An exposed leucine, set on a helix with arginines around it, marked the middle of the site on our target, ribonuclease HI from Cyanobacteriota.

Here was the target sequence: MADSITSSTDLGHQALSETLSGDSRVNELRNLVESLHIADEIAAKSYLVSSSELAALIDINPSAVTSRGDHWVWRNWVVSRVRREGNQILWQLERVD

And here was the starting design, a 63-residue minibinder: SNEDTLRELRATARAIADEIDYTRAAIVADGDPGSPRGIELAGTLAELKSMHDFVADLIRQDQ

Here is the predicted structure of the unmutated complex.
Amino acid sequence: MADSITSSTDLGHQALSETLSGDSRVNELRNLVESLHIADEIAAKSYLVSSSELAALIDINPSAVTSRGDHWVWRNWVVSRVRREGNQILWQLERVD
Amino acid sequence: SNEDTLRELRATARAIADEIDYTRAAIVADGDPGSPRGIELAGTLAELKSMHDFVADLIRQDQ
Repeated sequence: MADSITSSTDLGHQALSETLSGDSRVNELRNLVESLHIADEIAAKSYLVSSSELAALIDINPSAVTSRGDHWVWRNWVVSRVRREGNQILWQLERVD
Repeated sequence: SNEDTLRELRATARAIADEIDYTRAAIVADGDPGSPRGIELAGTLAELKSMHDFVADLIRQDQ
């Protein structure tokens, strides 16, 4: 009967909160490193990405992507505006060397 | 600038290294590497080490 009762609120809540915090930190790092892997691939293969895709990749608002100008640095890549395609602006990433 | 770029990557590498330290401490506190939790912690540690190596490589390539 302890499986559905209020006593689980204290210990279960604390354990869940602590587990979530630890899992959240690792997940956040994993997501960040995955973004770096994706950026590395985009640059290596010369893929073009939209402003919304780029904003999602680097975790900023799309307006921040365009407001930074046509050429700016993010981590170890140079982000450059290439062309407009329909309603989207396309961007390129190049390694900073 | 290149120093601002490297600062963010170095902060990422430091965050991963801190998490490695936390995970190592958790492994020691657990004390049972063959348990399900011990196996999970070892897997997390291996993943974190791989992530750290990749970020360190990115930093080195910018030299």

Every structure and effect I'll describe came from computation, and none from experiment.

That leucine was the target's Leu36, which formed a hydrophobic strip with Val26, Leu29, Leu32 and Val33. The binder laid two helices along it, while its acidic residues paired with the target's Arg25, Arg30, Arg75 and Arg95. A script chose substitutions in the binder, and each mutant was compared with the baseline, the best design up to that point.

The first mutant combined Glu8 to Arg with Leu58 to Gly, and the predicted effect on binding was strongly unfavorable. On the first helix, Glu8 had formed a salt bridge with target Arg75, which arginine only grazed. On the second, glycine removed the side chain that had rested against target Leu36. Either loss could have mattered, and glycine may also have loosened the helix.

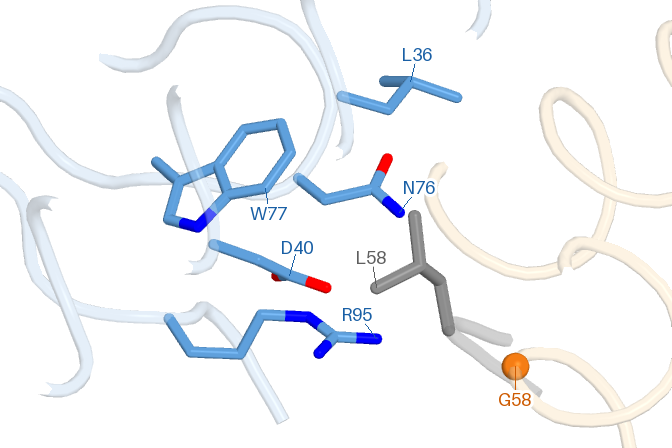
Leu58 to Gly is shown with the old side chain gray, the new residue orange, and target residues, including Leu36 and Arg95, blue. Each close-up shows one of several predicted models, with close polar atoms joined by dashes; the text follows the consensus of the predictions, so the two can differ.

With Glu19 to Arg and Leu58 to Lys, the modelled binder bound less favorably than the baseline. Arg19, on the first helix, lost the salt bridge to target Arg25. Lys58 traded packing against target Leu36 for a bridge to Asp40, but brought its positive charge near target Arg95, and the pose shifted.

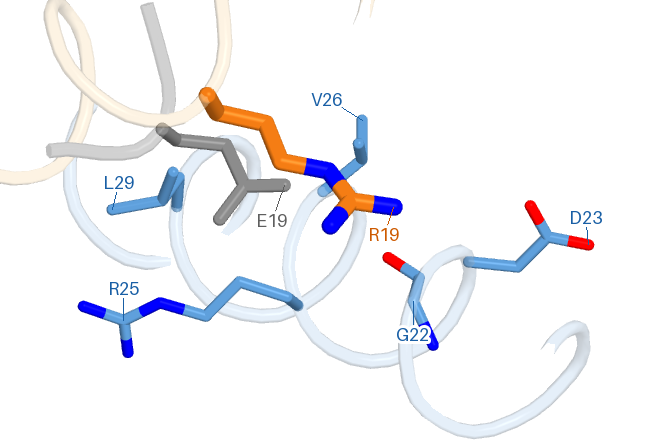
Glu19 to Arg is shown beside target Arg25, Val26 and Leu29.

Glu19 to Asn with Asp62 to Ser made for an essentially unchanged binder in the predictions. The salt bridges to target Arg25 and Arg95 both went, while Ser62, at the end of the second helix, hydrogen-bonded to target Asn76. Perhaps that bond compensated, or perhaps the bridges were worth little. The starting design remained the baseline.

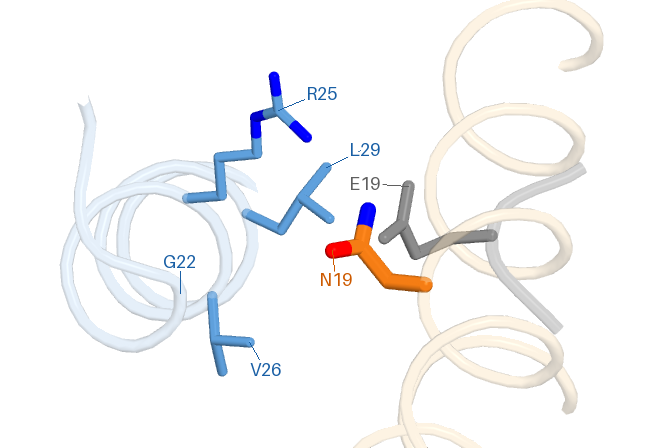
Glu19 to Asn is drawn with target Arg25, Val26 and Leu29.

I'd call Glu19 to Asp with Leu58 to Phe a heavy loser for predicted binding. The original residues had met target Arg25 and Leu36, respectively, but the mutant could not be placed reliably on the target, so there were no new contacts to explain the result.

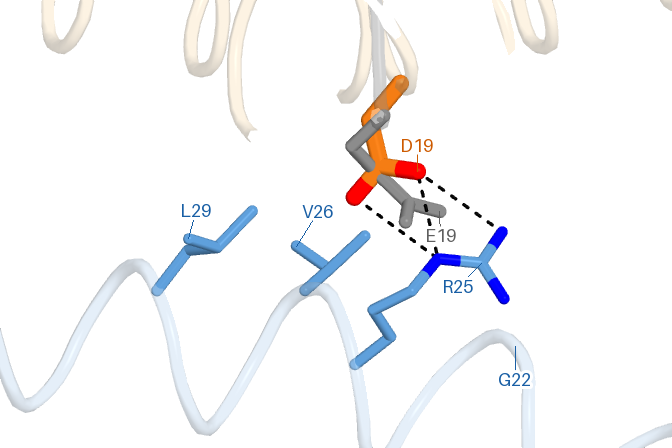
Glu19 to Asp is shown with target Gly22, Arg25, Val26 and Leu29.

Taken together, Ile16 to Met and Met51 to Tyr appeared to disfavor modelled binding strongly. Met16 kept target Leu29 and added Val33. On the second helix, Tyr51 gained a hydrogen bond to target Arg30 but lost Leu29. A rigid ring may have suited the strip less than flexible methionine did, though neither substitution was tested alone.

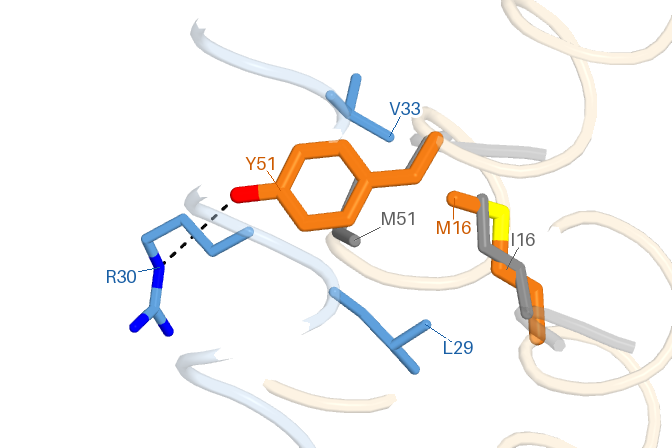
Met51 to Tyr and Ile16 to Met appear against target Leu29, Arg30 and Val33.

Thr12 to Ile with Asp57 to Tyr probably left the binder holding more tightly, according to the computation, and both entered the baseline. The contacts did little to explain it. Ile12 gave up threonine's packing against target Leu32, and position 57, previously without a steady partner, only brushed target Asp40. Nearby, binder Phe54 exchanged target Val33 for Asp40.

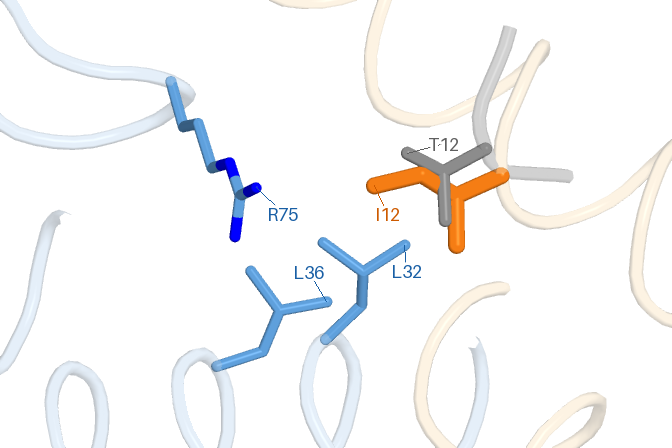
Thr12 to Ile is shown among target Leu32, Leu36 and Arg75.

For Val55 to Ile with Asp62 to Ser, the predicted effect was about nil, and neither was kept. Both positions had been only marginally in contact. Ile55 now leaned on target Val33 and Ser62 hydrogen-bonded to target Asn76, but binder Leu9 lost its packing, possibly cancelling the gains.

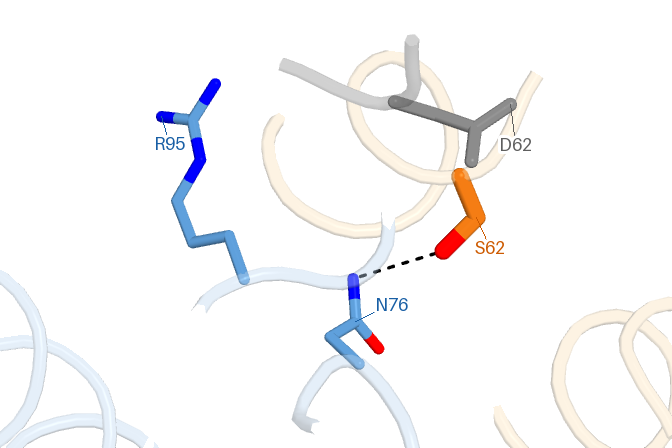
Asp62 to Ser is drawn beside target Asn76 and Arg95.

The mutant carrying Glu8 to Arg and Met51 to Glu bound less favorably in the model. The bridge to target Arg75 disappeared again, and Glu51 kept target Val33 while losing Leu29 and Arg30. A carboxylate was presumably a poor cover for that greasy surface.

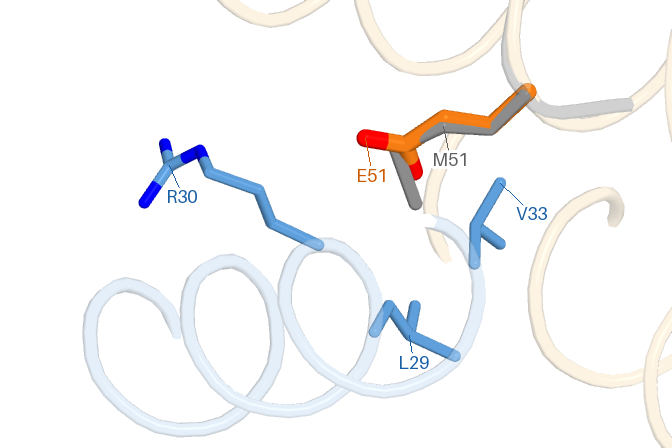
Met51 to Glu appears with target Leu29, Arg30 and Val33, the old binder laid onto the new pose.

Leu9 to Tyr, with Ile12 to Thr, made for a better predicted binder and became the baseline. Tyr9 preserved leucine's packing against target Leu36 and Asn76 and added a hydrogen bond to Asn76, plausibly a good match for a spot where the strip met a polar loop. The restored Thr12 settled back against target Leu32.

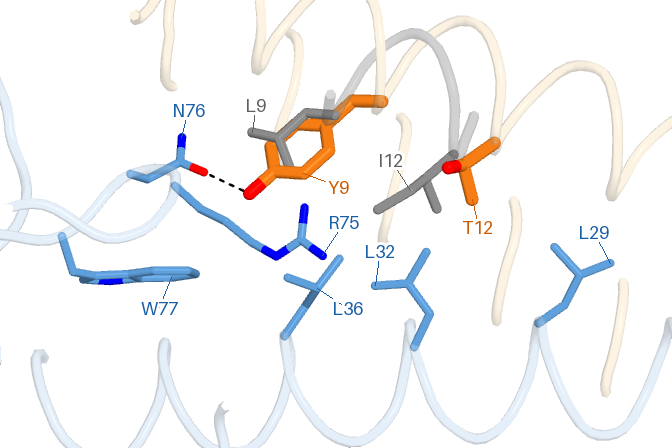
Leu9 to Tyr and Ile12 to Thr are shown with target Leu32, Leu36, Arg75 and Asn76.

I'd call Tyr57 to Lys with Asp62 to Glu roughly neutral for predicted binding, so the baseline stood. Lys57 turned a glancing contact with target Asp40 into a salt bridge. Glu62 kept a hydrogen bond to target Asn76 but lost the bridge to Arg95 that aspartate made in this baseline. The exchange may simply have balanced out.

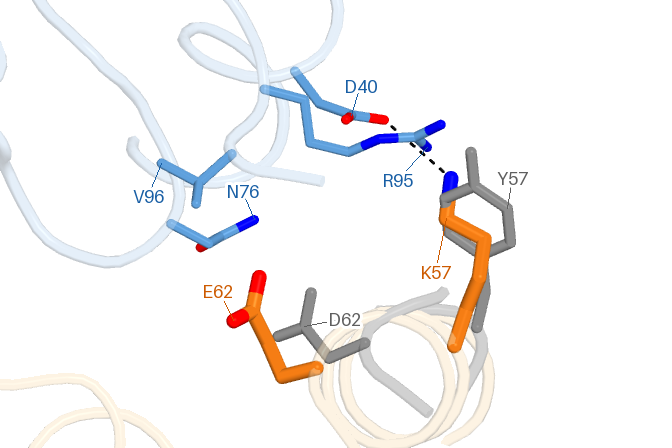
Asp62 to Glu and Tyr57 to Lys appear near target Asp40, Asn76 and Arg95.

As a pair, Glu19 to Lys and Met51 to Trp appeared to disfavor computed binding severely. Lys19 swapped a bridge with target Arg25 for one with Asp23, and Trp51 extended methionine's contacts to target Val26. But the pose shifted, and binder Glu47 no longer lay against target Arg30. I suspected the bulky ring was hard to accommodate.

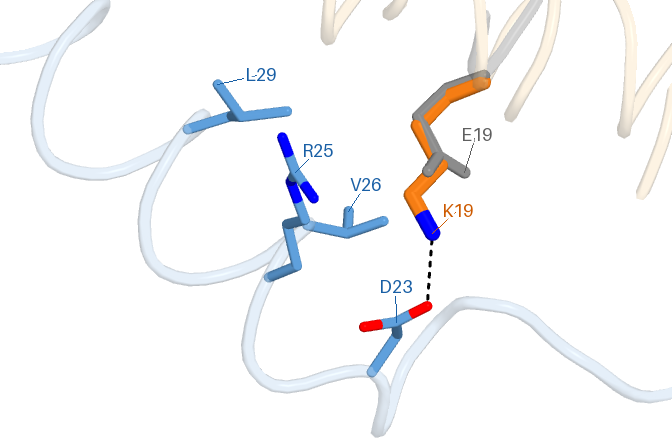
Glu19 to Lys is drawn with target Asp23, Arg25 and Val26, the old binder superimposed on the new pose.

Tyr22 to Arg with Asp62 to Leu probably tightened binding, by prediction, and both were carried forward. Arg22 made fuller contact with target Arg25 than tyrosine had, despite their like charges. Leu62 gave up its polar bonds to target Asn76 and Arg95 and packed against Asn76 instead. Binder Leu58 also engaged Asn76, partly through a backbone hydrogen bond, and binder Tyr9 reached target Arg75. A closer fit around that loop may have been the reason.

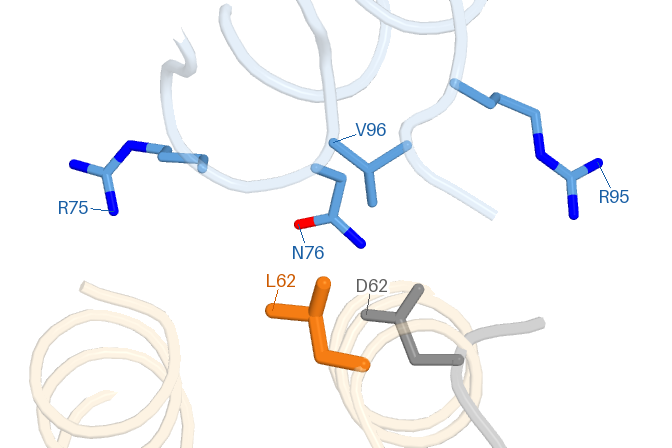
Asp62 to Leu is shown beside target Arg75, Asn76 and Arg95.

The computed effect of Tyr57 to Glu with Gln61 to Ala was close to none, and the baseline stayed. Position 57 remained at the fringe. Ala61 lost glutamine's hydrogen bond to target Asn76 and its contact with Arg95, touching target Asp97 instead, which suggested that glutamine was replaceable.

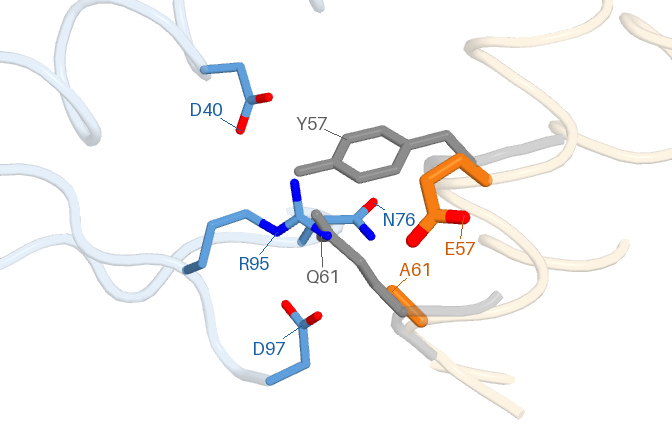
Gln61 to Ala and Tyr57 to Glu appear with target Asp40, Asn76, Arg95 and Asp97.

With Glu47 to Trp and Gln61 to Trp, the modelled binder bound less favorably than the baseline. Trp61 spread across target Asn76, Trp77 and Arg95 and hydrogen-bonded to the backbone of Val96. Trp47 still touched target Arg30 but could not form the salt bridge, and binder Met51 lost that arginine too. Those losses may have outweighed the added surface.

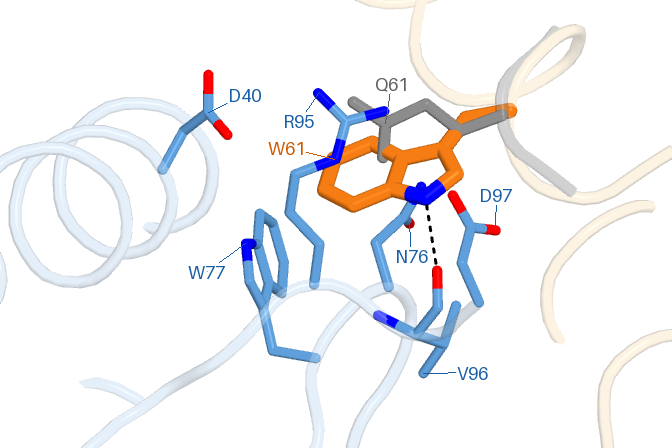
Gln61 to Trp is drawn among target Asn76, Trp77, Arg95 and Val96.

Glu8 to Trp with Leu58 to Tyr made for a far worse predicted binder. Trp8 reached target Asp10 and His13 but gave up the Arg75 salt bridge. Tyr58 hydrogen-bonded to target Asp40 and the Leu36 backbone, yet lost its own backbone bond to Asn76. Binder Thr12 and Ala15 came off the strip, as though the larger rings had propped it away.

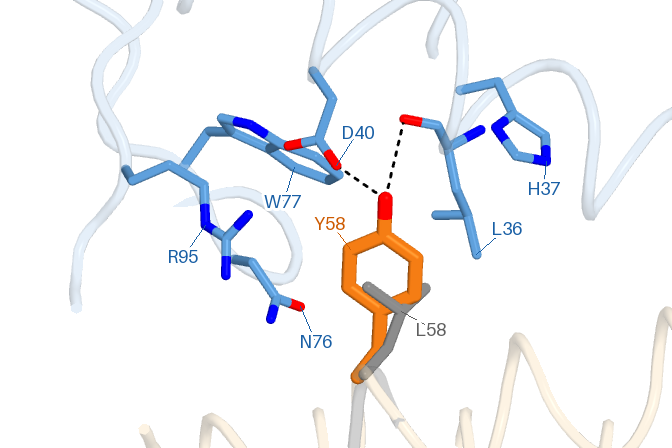
Leu58 to Tyr appears with target Leu36, Asp40, Asn76 and Trp77, the old binder overlaid on the new pose.

I'd call Glu47 to Lys with Phe54 to Arg a big loser for expected binding. Lys47 replaced the bridge to target Arg30 with a faint contact between like charges. Arg54 bonded to target His37 and Asp40 but left Leu36, which phenylalanine had covered. The new polar bonds apparently could not repay those losses.

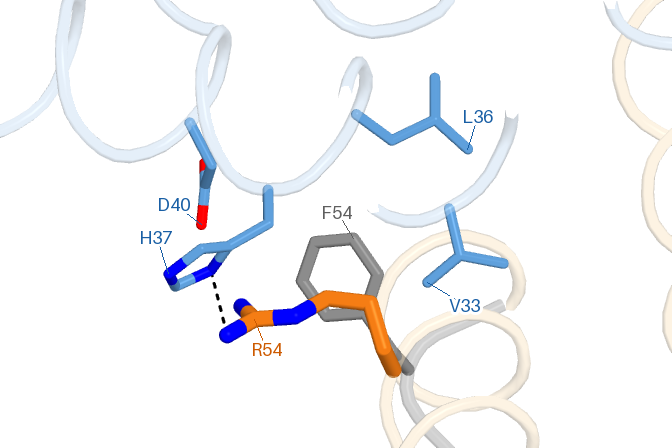
Phe54 to Arg is shown against target Val33, Leu36, His37 and Asp40.

Together, Tyr9 to Leu and Gln61 to Leu appeared to disfavor modelled binding. Both hydrogen bonds to target Asn76 vanished, and Leu9 only skimmed target Leu36. Since an earlier mutant had tolerated losing Gln61, I thought the missing tyrosine the likelier cause.

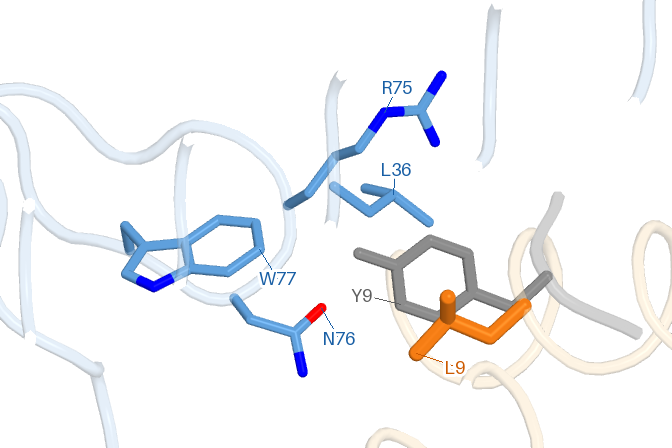
Tyr9 to Leu is drawn with target Leu36, Arg75, Asn76 and Trp77.

The best design therefore carried Leu9 to Tyr, Tyr22 to Arg, Asp57 to Tyr and Asp62 to Leu. It ranked far above the start in predicted binding, with a confidently modelled interface.

Its sequence was: SNEDTLREYRATARAIADEIDRTRAAIVADGDPGSPRGIELAGTLAELKSMHDFVAYLIRQLQ

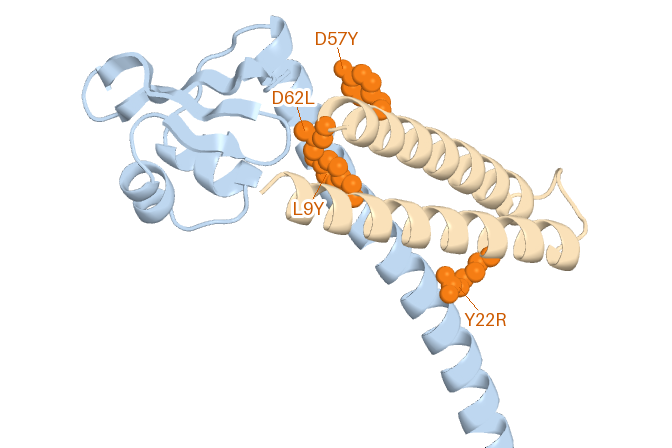
The whole final complex is shown with the target pale blue, the binder pale orange, and side chains that differ from the start as orange spheres.

So what did this target want? With the caution that substitutions always came in pairs, the predictions favored a nonpolar core over the strip, made of the binder's Ile16, flexible Met51, aromatic Phe54 and Leu58, with small Thr12 and Ala15 alongside. Around target Asn76 they favored packing combined with hydrogen bonding, from tyrosine at binder position 9 and leucines at 58 and 62. They also favored glutamates at 8 and 47, facing target Arg75 and Arg30. Binder positions 57 and 61 were more forgiving, and the salt bridges from 19 and 62 seemed dispensable.

What the predictions advised against was positive charge at binder positions 8, 19 or 47, charge or glycine in the core, and aromatic rings at 51 or 58, even when those rings made new contacts.